# Mutating a minibinder against a cyanobacterial DUF3747 protein

The target is a DUF3747 domain-containing protein from Cyanobacteriota.

Target sequence: MKTFFKRSIAALTTLGLLTLSSIIPAKANLFNQKEVEQSRYVAIAIRRDFGPQLLILEQKTDTRQCWSESGDRPTLVDPLLLNFDFTGICGRATDSNGYSIRMANTDLALDYALSLQESGGDIRLMGISRVDSNAPRLLIGRTYGLANGFTKIILEPGWRFAKRSYQGKELGHIYVTTDWMPTELESYNSQ

Starting binder sequence: KELNVKRLDEDGDEFIAKQINGKLRISHKDKVELFKEKLTEKEARQKAIIFLIDNDINLVKKL

The two are predicted to dock like this:
Amino acid sequence: MKTFFKRSIAALTTLGLLTLSSIIPAKANLFNQKEVEQSRYVAIAIRRDFGPQLLILEQKTDTRQCWSESGDRPTLVDPLLLNFDFTGICGRATDSNGYSIRMANTDLALDYALSLQESGGDIRLMGISRVDSNAPRLLIGRTYGLANGFTKIILEPGWRFAKRSYQGKELGHIYVTTDWMPTELESYNSQ
Amino acid sequence: KELNVKRLDEDGDEFIAKQINGKLRISHKDKVELFKEKLTEKEARQKAIIFLIDNDINLVKKL
Repeated sequence: MKTFFKRSIAALTTLGLLTLSSIIPAKANLFNQKEVEQSRYVAIAIRRDFGPQLLILEQKTDTRQCWSESGDRPTLVDPLLLNFDFTGICGRATDSNGYSIRMANTDLALDYALSLQESGGDIRLMGISRVDSNAPRLLIGRTYGLANGFTKIILEPGWRFAKRSYQGKELGHIYVTTDWMPTELESYNSQ
Repeated sequence: KELNVKRLDEDGDEFIAKQINGKLRISHKDKVELFKEKLTEKEARQKAIIFLIDNDINLVKKL
């Protein structure tokens, strides 16, 4: 057994991990955002046994309605995705590969996670820091009531949907975005 | 009214969501999900949509 060589490799690996961990460049400016028609998007809380799950639907064209809404407090959503071939007509984003937070023109996917929290007869869309438990928690939206199935998340004032773009071309990734900095928003929403 | 959906995904595999006496069966490839309780058509449709989401299935044409 090459004990000295294994120890040397382990030390280099540890140093390499520290180097990688200490330098994570911000994702600034690789991507831009394109403003979109807000009525073409809906954020949905899916009530599941393991907790609520975020779904965002996009109405890409006017060929066929991608969802319908009914009721109030909460508003129920009926995704019409079984009724027709939705390819090219409807988009859906089900996880962080399809959606993320962007604030003050800065991508925050590495710093904040979009998370649903069910409490007190409501489901709330939150931005939760991935890296700092003391960072401000961001209130992004609420369902204003509970129901089984699919409920609409109403975005808080100042929050909107946008699309990721690269070199002027629209991509499929959806931002939940605001012009505010996290600290500004914390002062507004922590009360 | 009962859910009876038979569609193809983008790869040509069948997606089937069908109620018999209110009880829903969903299948796609080697995955099968059975719901023993009686569901309304709307409830069954919600279960089928969740199945599509969980399995990243995109439907293209009716069979």

All structures and binding changes here come from computer predictions, not lab measurements.

## 1. Lys62 to Arg

Binder Lys62, in the last strand, only grazes target Asn83. With Arg there, predicted binding is about unchanged relative to the starting design, which remains the incumbent, or best design so far. Arg62 finds no lasting partner, so exchanging positive side chains at this edge probably matters little.

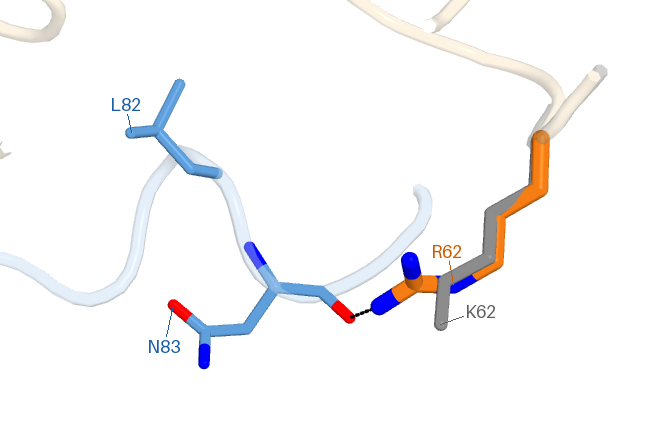
Lys62 to Arg near target Leu82 and Asn83, with the old side chain gray, the new one orange and target residues blue. These views use one predicted model apiece and draw its polar contacts as dashes; the discussion ignores those that don't recur across predictions.

## 2. Phe15 to Ile and Ile49 to Thr

Binder Phe15, in the second strand, rests against target Leu82, while Ile49, in the helix, touches target Pro79, Leu82 and Phe150. Once both mutations are in place, the binder is predicted to bind much as before, and neither is kept. Ile15 loses contact, while Thr49 retains Pro79 and Phe150 and trades Leu82 for Leu81. New packing of binder Leu52 and Ile53 against target Leu81 may compensate.

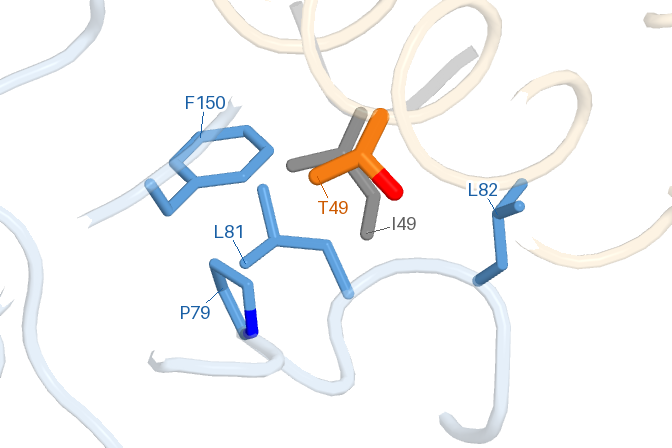
Ile49 to Thr, with target Pro79, Leu81, Leu82 and Phe150.

## 3. Arg7 to Met

Binder Arg7, in the first strand, hydrogen-bonds to the backbone of target Leu82 and Phe84 and leans on Phe84. With Met, predictions suggest the binder may well bind about as before, so the incumbent stays. Met7 cannot donate those bonds but reaches target Phe86, plausibly an even trade of polar for hydrophobic contact.

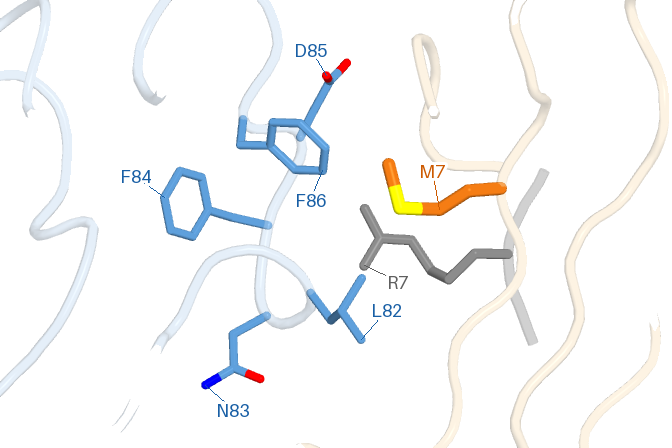
Arg7 to Met beside target Leu82 through Phe86.

## 4. Arg7 to Gln, Gln46 to Glu and Ile50 to Asn

Binder Arg7 holds the target backbone at Leu82 and Phe84. In the binder's helix, Gln46 touches target Phe150, and Ile50 touches target Ile46 and Phe150. Should all three mutations be made, recognition is predicted to deteriorate sharply, and the mutant is dropped.

No reliable bound arrangement emerges, so new contacts cannot be read. Putting polar Asn and charged Glu against a hydrophobic patch is a plausible cause, though no single mutation can be blamed.

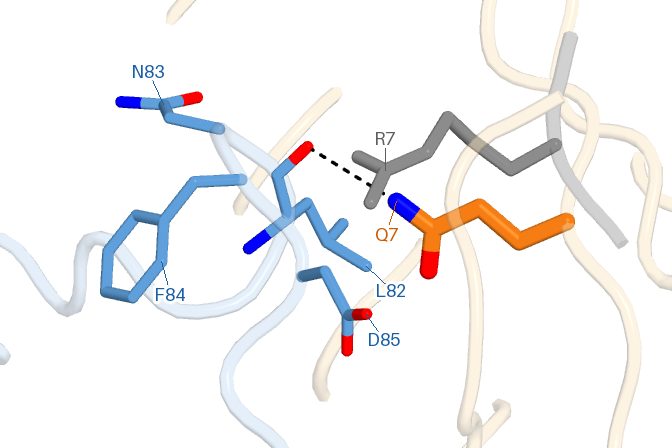
Arg7 to Gln, with target Leu82 through Asp85.

## 5. Arg7 to Ile and Asn58 to Trp

Binder Arg7 bonds to the target backbone, while loop residue Asn58 touches target Phe86 and hydrogen-bonds to target Arg92. The computed call for this pair is roughly unchanged binding, so the incumbent stands. Ile7 meets target Leu82, and Trp58 lies against Phe86 and Arg92. Packing may again be replacing hydrogen bonds.

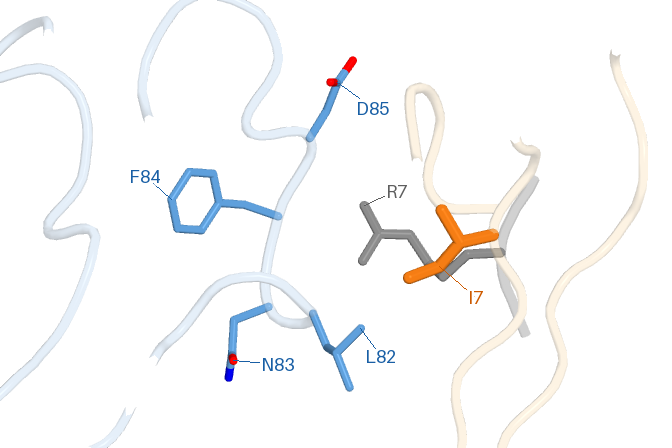
Arg7 to Ile, with target Leu82 through Asp85.

## 6. Glu10 to His

Binder Glu10, in a loop, just brushes target Thr87. Once His replaces it, the binder is expected to hold the target about as before, and Glu stays. His10 makes no persistent contact, which suggests there is little at stake here.

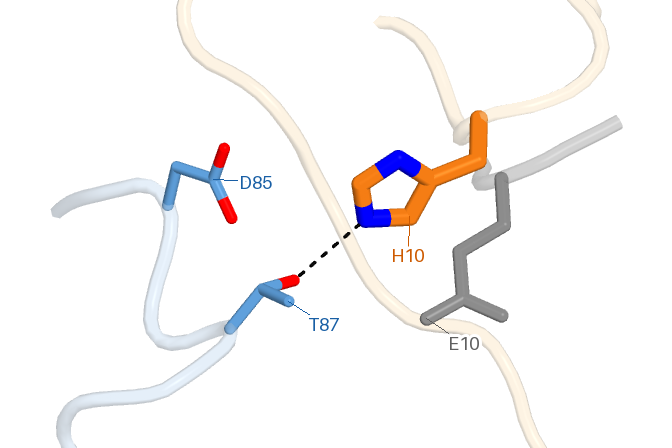
Glu10 to His near target Asp85 and Thr87.

## 7. Lys61 to Tyr

Binder Lys61, in the last strand, has only marginal contact with target Asp85. With Tyr, modelled binding may well stay where it is, and the mutation is not kept. The ring finds no steady partner. Elsewhere, binder Leu52 gains packing while Ile53 and Asn58 lose some, apparently with little net effect.

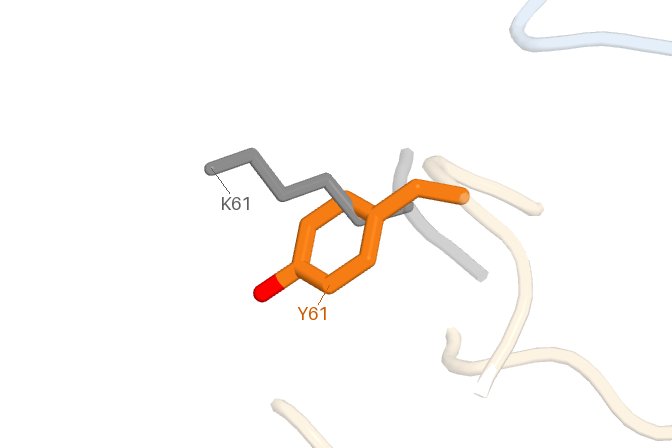
Lys61 to Tyr, with no target residue close enough to draw.

## 8. Glu10 to Pro, Arg45 to Asn and Leu59 to Phe

Binder Glu10 grazes target Thr87, and helix residue Arg45 forms a salt bridge with target Asp78 and touches Leu82. Binder loop residue Leu59 skims target Leu81, Leu82 and Asp85 through Thr87. Should these mutations be made, predicted recognition continues essentially unaltered, leaving the incumbent in place.

Phe59 settles against Leu82 and Phe86, and its backbone bonds to Thr87. Asn45 gives up the salt bridge for a hydrogen bond to the backbone of target Pro79, and Pro10 has no stable contact. Gains and losses may cancel.

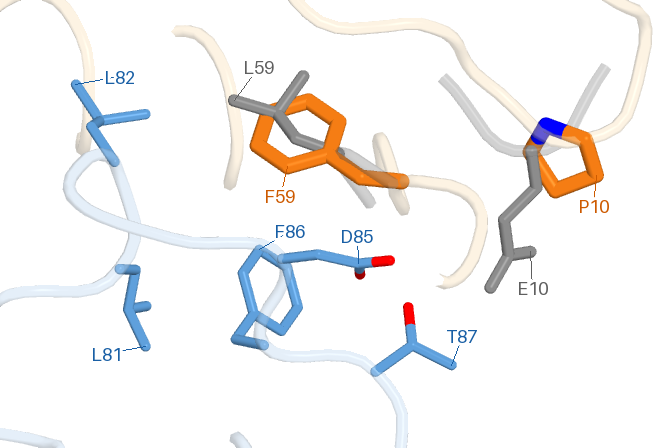
Leu59 to Phe and Glu10 to Pro, with target Leu81, Leu82, Asp85, Phe86 and Thr87.

## 9. Glu41 to Tyr

Binder Glu41, in the helix, has no steady contact with the target. For Tyr, the predicted call is improved binding, and this mutant becomes the incumbent. Tyr41 has no steady contact either. Binder Leu52 picks up target Leu81, while Arg7, Ile53 and Asn58 lose some packing, so the contacts do not explain the gain.

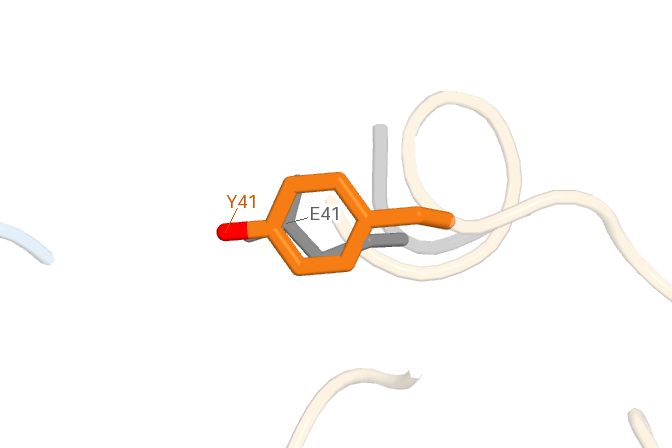
Glu41 to Tyr, with no target residue near enough to show.

## 10. Arg7 to Tyr, Gln46 to Lys and Lys62 to Arg

In the incumbent, Arg7 bonds to the backbone of target Leu82, Gln46 touches target Phe150, and Lys62 has no lasting partner. Once all three are changed, the binder is predicted to bind more tightly, and the set is carried forward.

Tyr7 lies against target Leu82, Phe86 and Thr87 and hydrogen-bonds to the Phe84 backbone. Lys46 keeps Phe150, Arg62 meets target Asp85, and binder Tyr41 now bonds to target Asn83. Tyr7 may help by combining a ring with a hydrogen-bond donor, but this mutant does not isolate it.

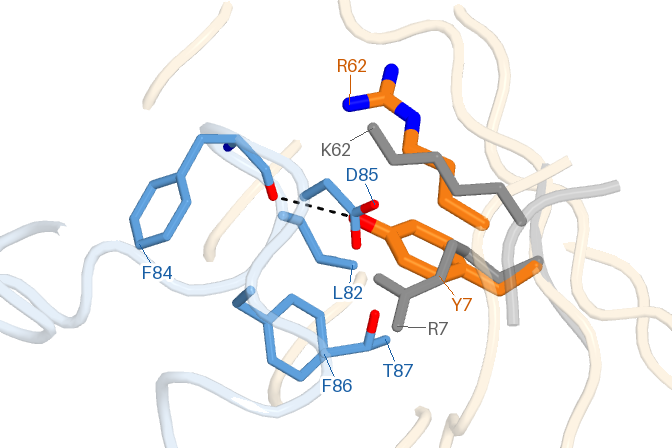
Arg7 to Tyr and Lys62 to Arg near target Leu82 and Phe84 through Thr87, with the old binder overlaid on the new pose.

## 11. Tyr41 to Asp

Binder Tyr41 now touches and hydrogen-bonds to target Asn83. With Asp, the prediction is that the binder may well bind less avidly, so Tyr stays. Asp41 makes no steady contact, and binder Phe15 and Leu52 lose target Leu82. Asp is a poor helix former, so it may disturb how the helix sits.

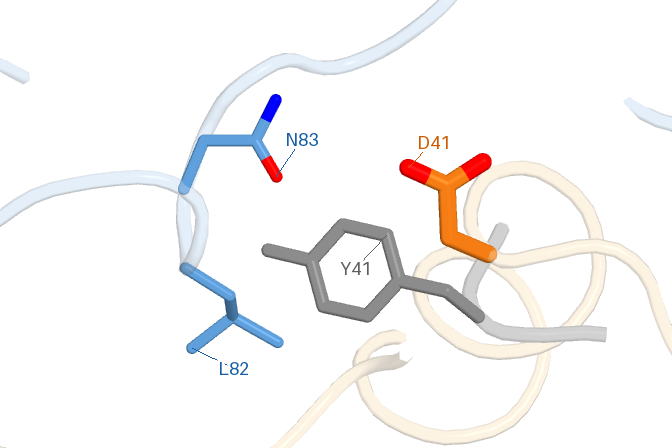
Tyr41 to Asp near target Leu82 and Asn83.

## 12. Tyr41 to Glu and Arg62 to Lys

Binder Tyr41 bonds to target Asn83, and Arg62 rests on target Asp85. Should both revert to their starting residues, recognition is expected to remain about the same, and the incumbent is retained. Glu41 only grazes Asn83, while Lys62 still reaches Asp85.

Neither Tyr41 nor Arg62 seems essential here, which points to Tyr7, Lys46 or both for the gain in mutant 10. Since Glu is tolerated, charge alone probably does not explain the Asp41 result.

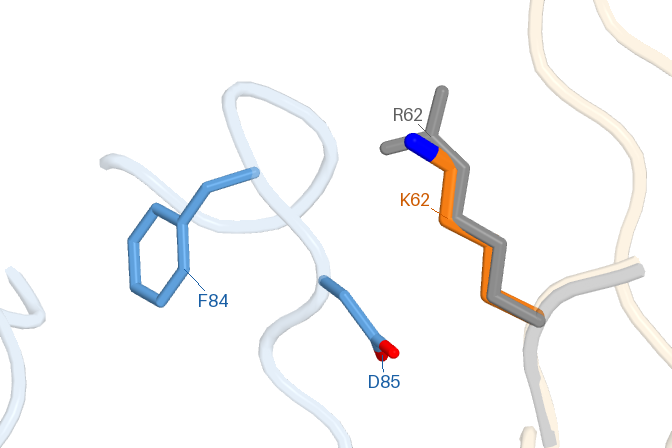
Arg62 to Lys beside target Phe84 and Asp85.

## 13. Lys38 to Pro and Leu59 to Phe

Both positions lie in binder loops, where Lys38 has no steady target contact and Leu59 touches target Phe86. Predicted binding is improved relative to the incumbent, and both mutations are kept.

Phe59 nestles against target Leu82, Asp85 and Phe86, and its backbone hydrogen-bonds to those of Phe86 and Thr87. Binder Leu3 gains target Leu82, and Tyr7 shifts from Phe86 and Thr87 toward target Phe84. The larger ring may seat the loop for backbone pairing. Pro38 has no lasting contact but could contribute by stiffening the binder.

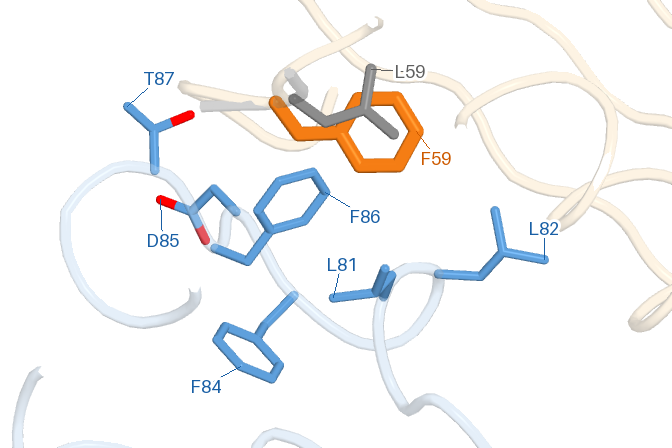
Leu59 to Phe near target Leu81, Leu82 and Phe84 through Thr87, with the old binder overlaid on the new pose.

## 14. Lys61 to His

Binder Lys61 only brushes target Asp85. Once His takes its place, the binder is predicted to bind far more loosely, so Lys stays. His61 grazes target Thr87, binder Leu3 loses target Leu82, and Tyr7 loses its Leu82 hydrogen bond and Phe84 packing.

Local contacts do not explain so large a drop. Tyr61 is tolerated in mutant 7, so the newer binding arrangement may be more sensitive to this position.

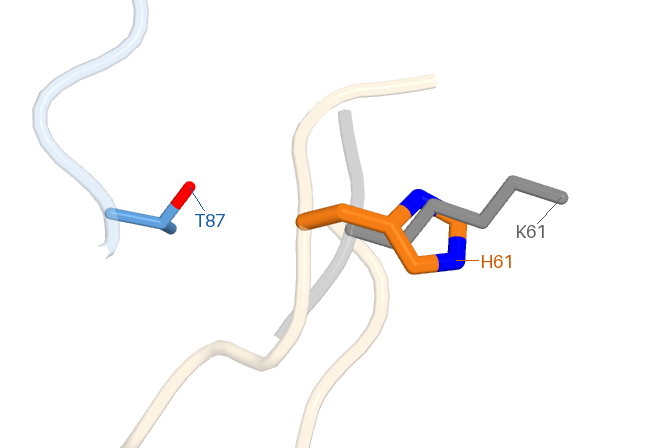
Lys61 to His near target Thr87, with the old binder overlaid on the new pose.

## 15. Asn58 to Arg

Binder Asn58 touches target Phe86 and hydrogen-bonds to target Arg92. With Arg, the modelled binder may well bind less avidly, and the mutation is discarded. Arg58 puts a positive charge close to Arg92, and binder Phe59 loses its backbone bond to Phe86. Repulsion seems likelier than bulk, since the large, neutral Trp is tolerated in mutant 5.

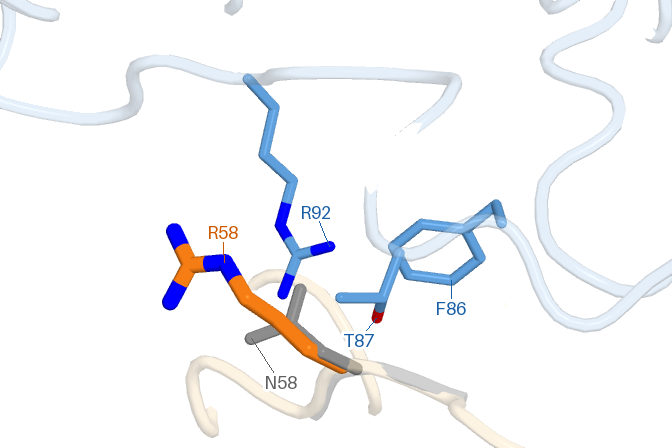
Asn58 to Arg, with target Phe86, Thr87 and Arg92.

## 16. Phe59 to Val and Val60 to Ile

Binder Phe59 touches target Leu82, Asp85 and Phe86 and pairs with the target backbone, while Val60, in the last strand, contacts target Thr87. Should both be changed, predicted recognition deteriorates greatly, and the incumbent stays.

Val59 retains only its packing with Phe86, and Ile60 scarcely reaches Thr87. Val may be too small to hold the loop in register, although Ile60 could share the blame.

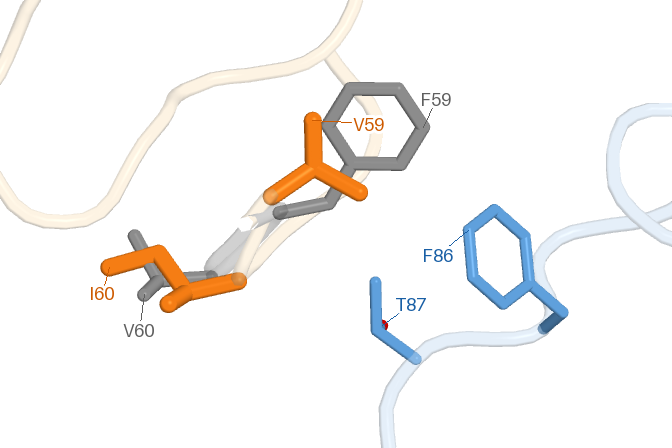
Phe59 to Val and Val60 to Ile near target Phe86 and Thr87, with the old binder overlaid on the new pose.

## 17. Arg45 to Val and Phe59 to Leu

Binder Arg45 forms a salt bridge with target Asp78, touches Leu82 and bonds to Asn83, while Phe59 grips the target loop around Phe86. The computed call is greatly weakened binding, and neither mutation is kept.

Val45 touches only target Pro79, and Leu59 only Phe86. Losing the salt bridge and the backbone pairing together probably loosens two anchors, whose shares cannot be separated.

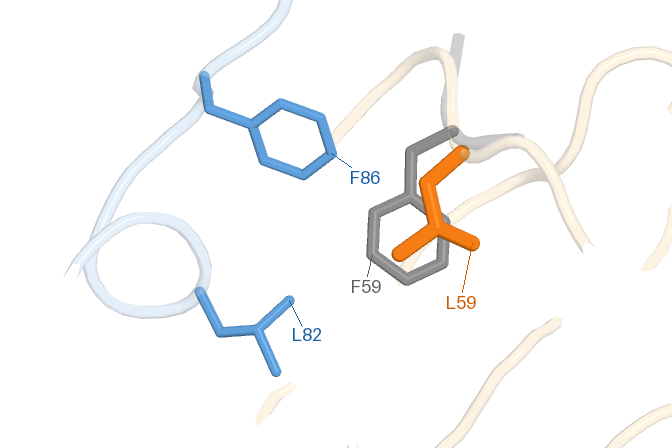
Phe59 to Leu near target Leu82 and Phe86, with the old binder overlaid on the new pose.

## 18. Asn58 to Leu and Phe59 to Tyr

Binder Asn58 engages target Phe86 and Arg92, and Phe59 engages target Leu82 and Asp85 through Thr87. Once both are replaced, the binder is expected to bind much more loosely, so the incumbent stands.

Leu58 hardly reaches Arg92, and Tyr59 only skims Phe86 and Thr87, though the backbone of binder Val60 gains a bond to Thr87. The Leu side chain cannot hydrogen-bond, and the Tyr hydroxyl may fit poorly in a largely hydrophobic site. Either could unseat the loop.

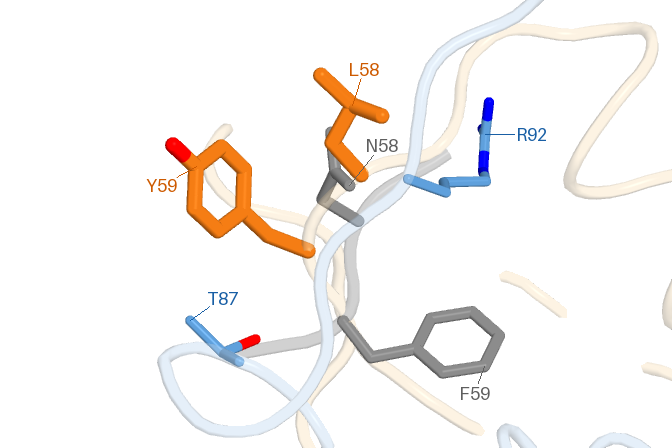
Phe59 to Tyr and Asn58 to Leu near target Thr87 and Arg92, with the old binder overlaid on the new pose.

## What this target wants from a binder

The best design overall is mutant 13, predicted to bind far better than the start and modelled with a confident interface. It carries Arg7 to Tyr, Lys38 to Pro, Glu41 to Tyr, Gln46 to Lys, Leu59 to Phe and Lys62 to Arg.

Final binder sequence: KELNVKYLDEDGDEFIAKQINGKLRISHKDKVELFKEPLTYKEARKKAIIFLIDNDINFVKRL

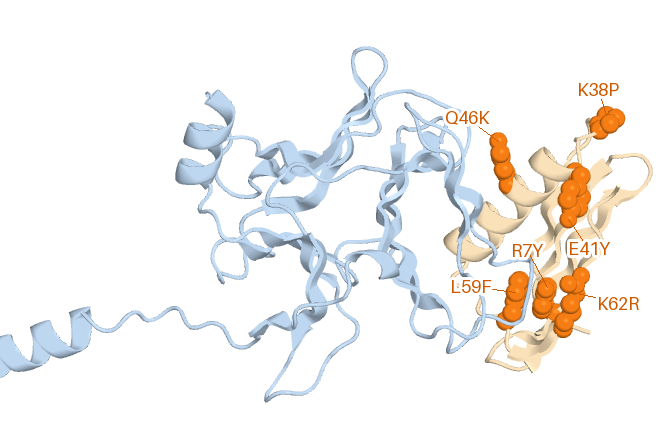
The final complex, with the target pale blue, the binder pale orange and side chains that differ from the start as orange spheres.

The predictions favor hydrophobic packing plus backbone hydrogen bonds along the target loop from Leu81 to Thr87. Binder Leu3, Tyr7, Phe15, Ala48, Ile49, Leu52 and Phe59 gather around target Leu82. The favored aromatics are Tyr7, whose side chain can also donate a hydrogen bond, and Phe59, although both arrive alongside other mutations.

They also favor a hydrophobic helix face, with binder Ile49, Ile50 and Ile53 covering target Ile46, Leu55, Pro79, Thr94 and Phe150. Complementary polar groups surround it: binder Arg45 pairs with target Asp78, Asp54 with target Arg48, and Asp56 and Asn58 with target Arg92.

In the binder, the predictions argue against Arg at 58, Asp at 41 and His at 61. They also disfavor the combinations that replace Phe59 with Val, Leu or Tyr, and the one that brings Glu46 and Asn50 to the hydrophobic patch. Positions 41 and 61 show that even a residue with little direct contact can shift predicted binding.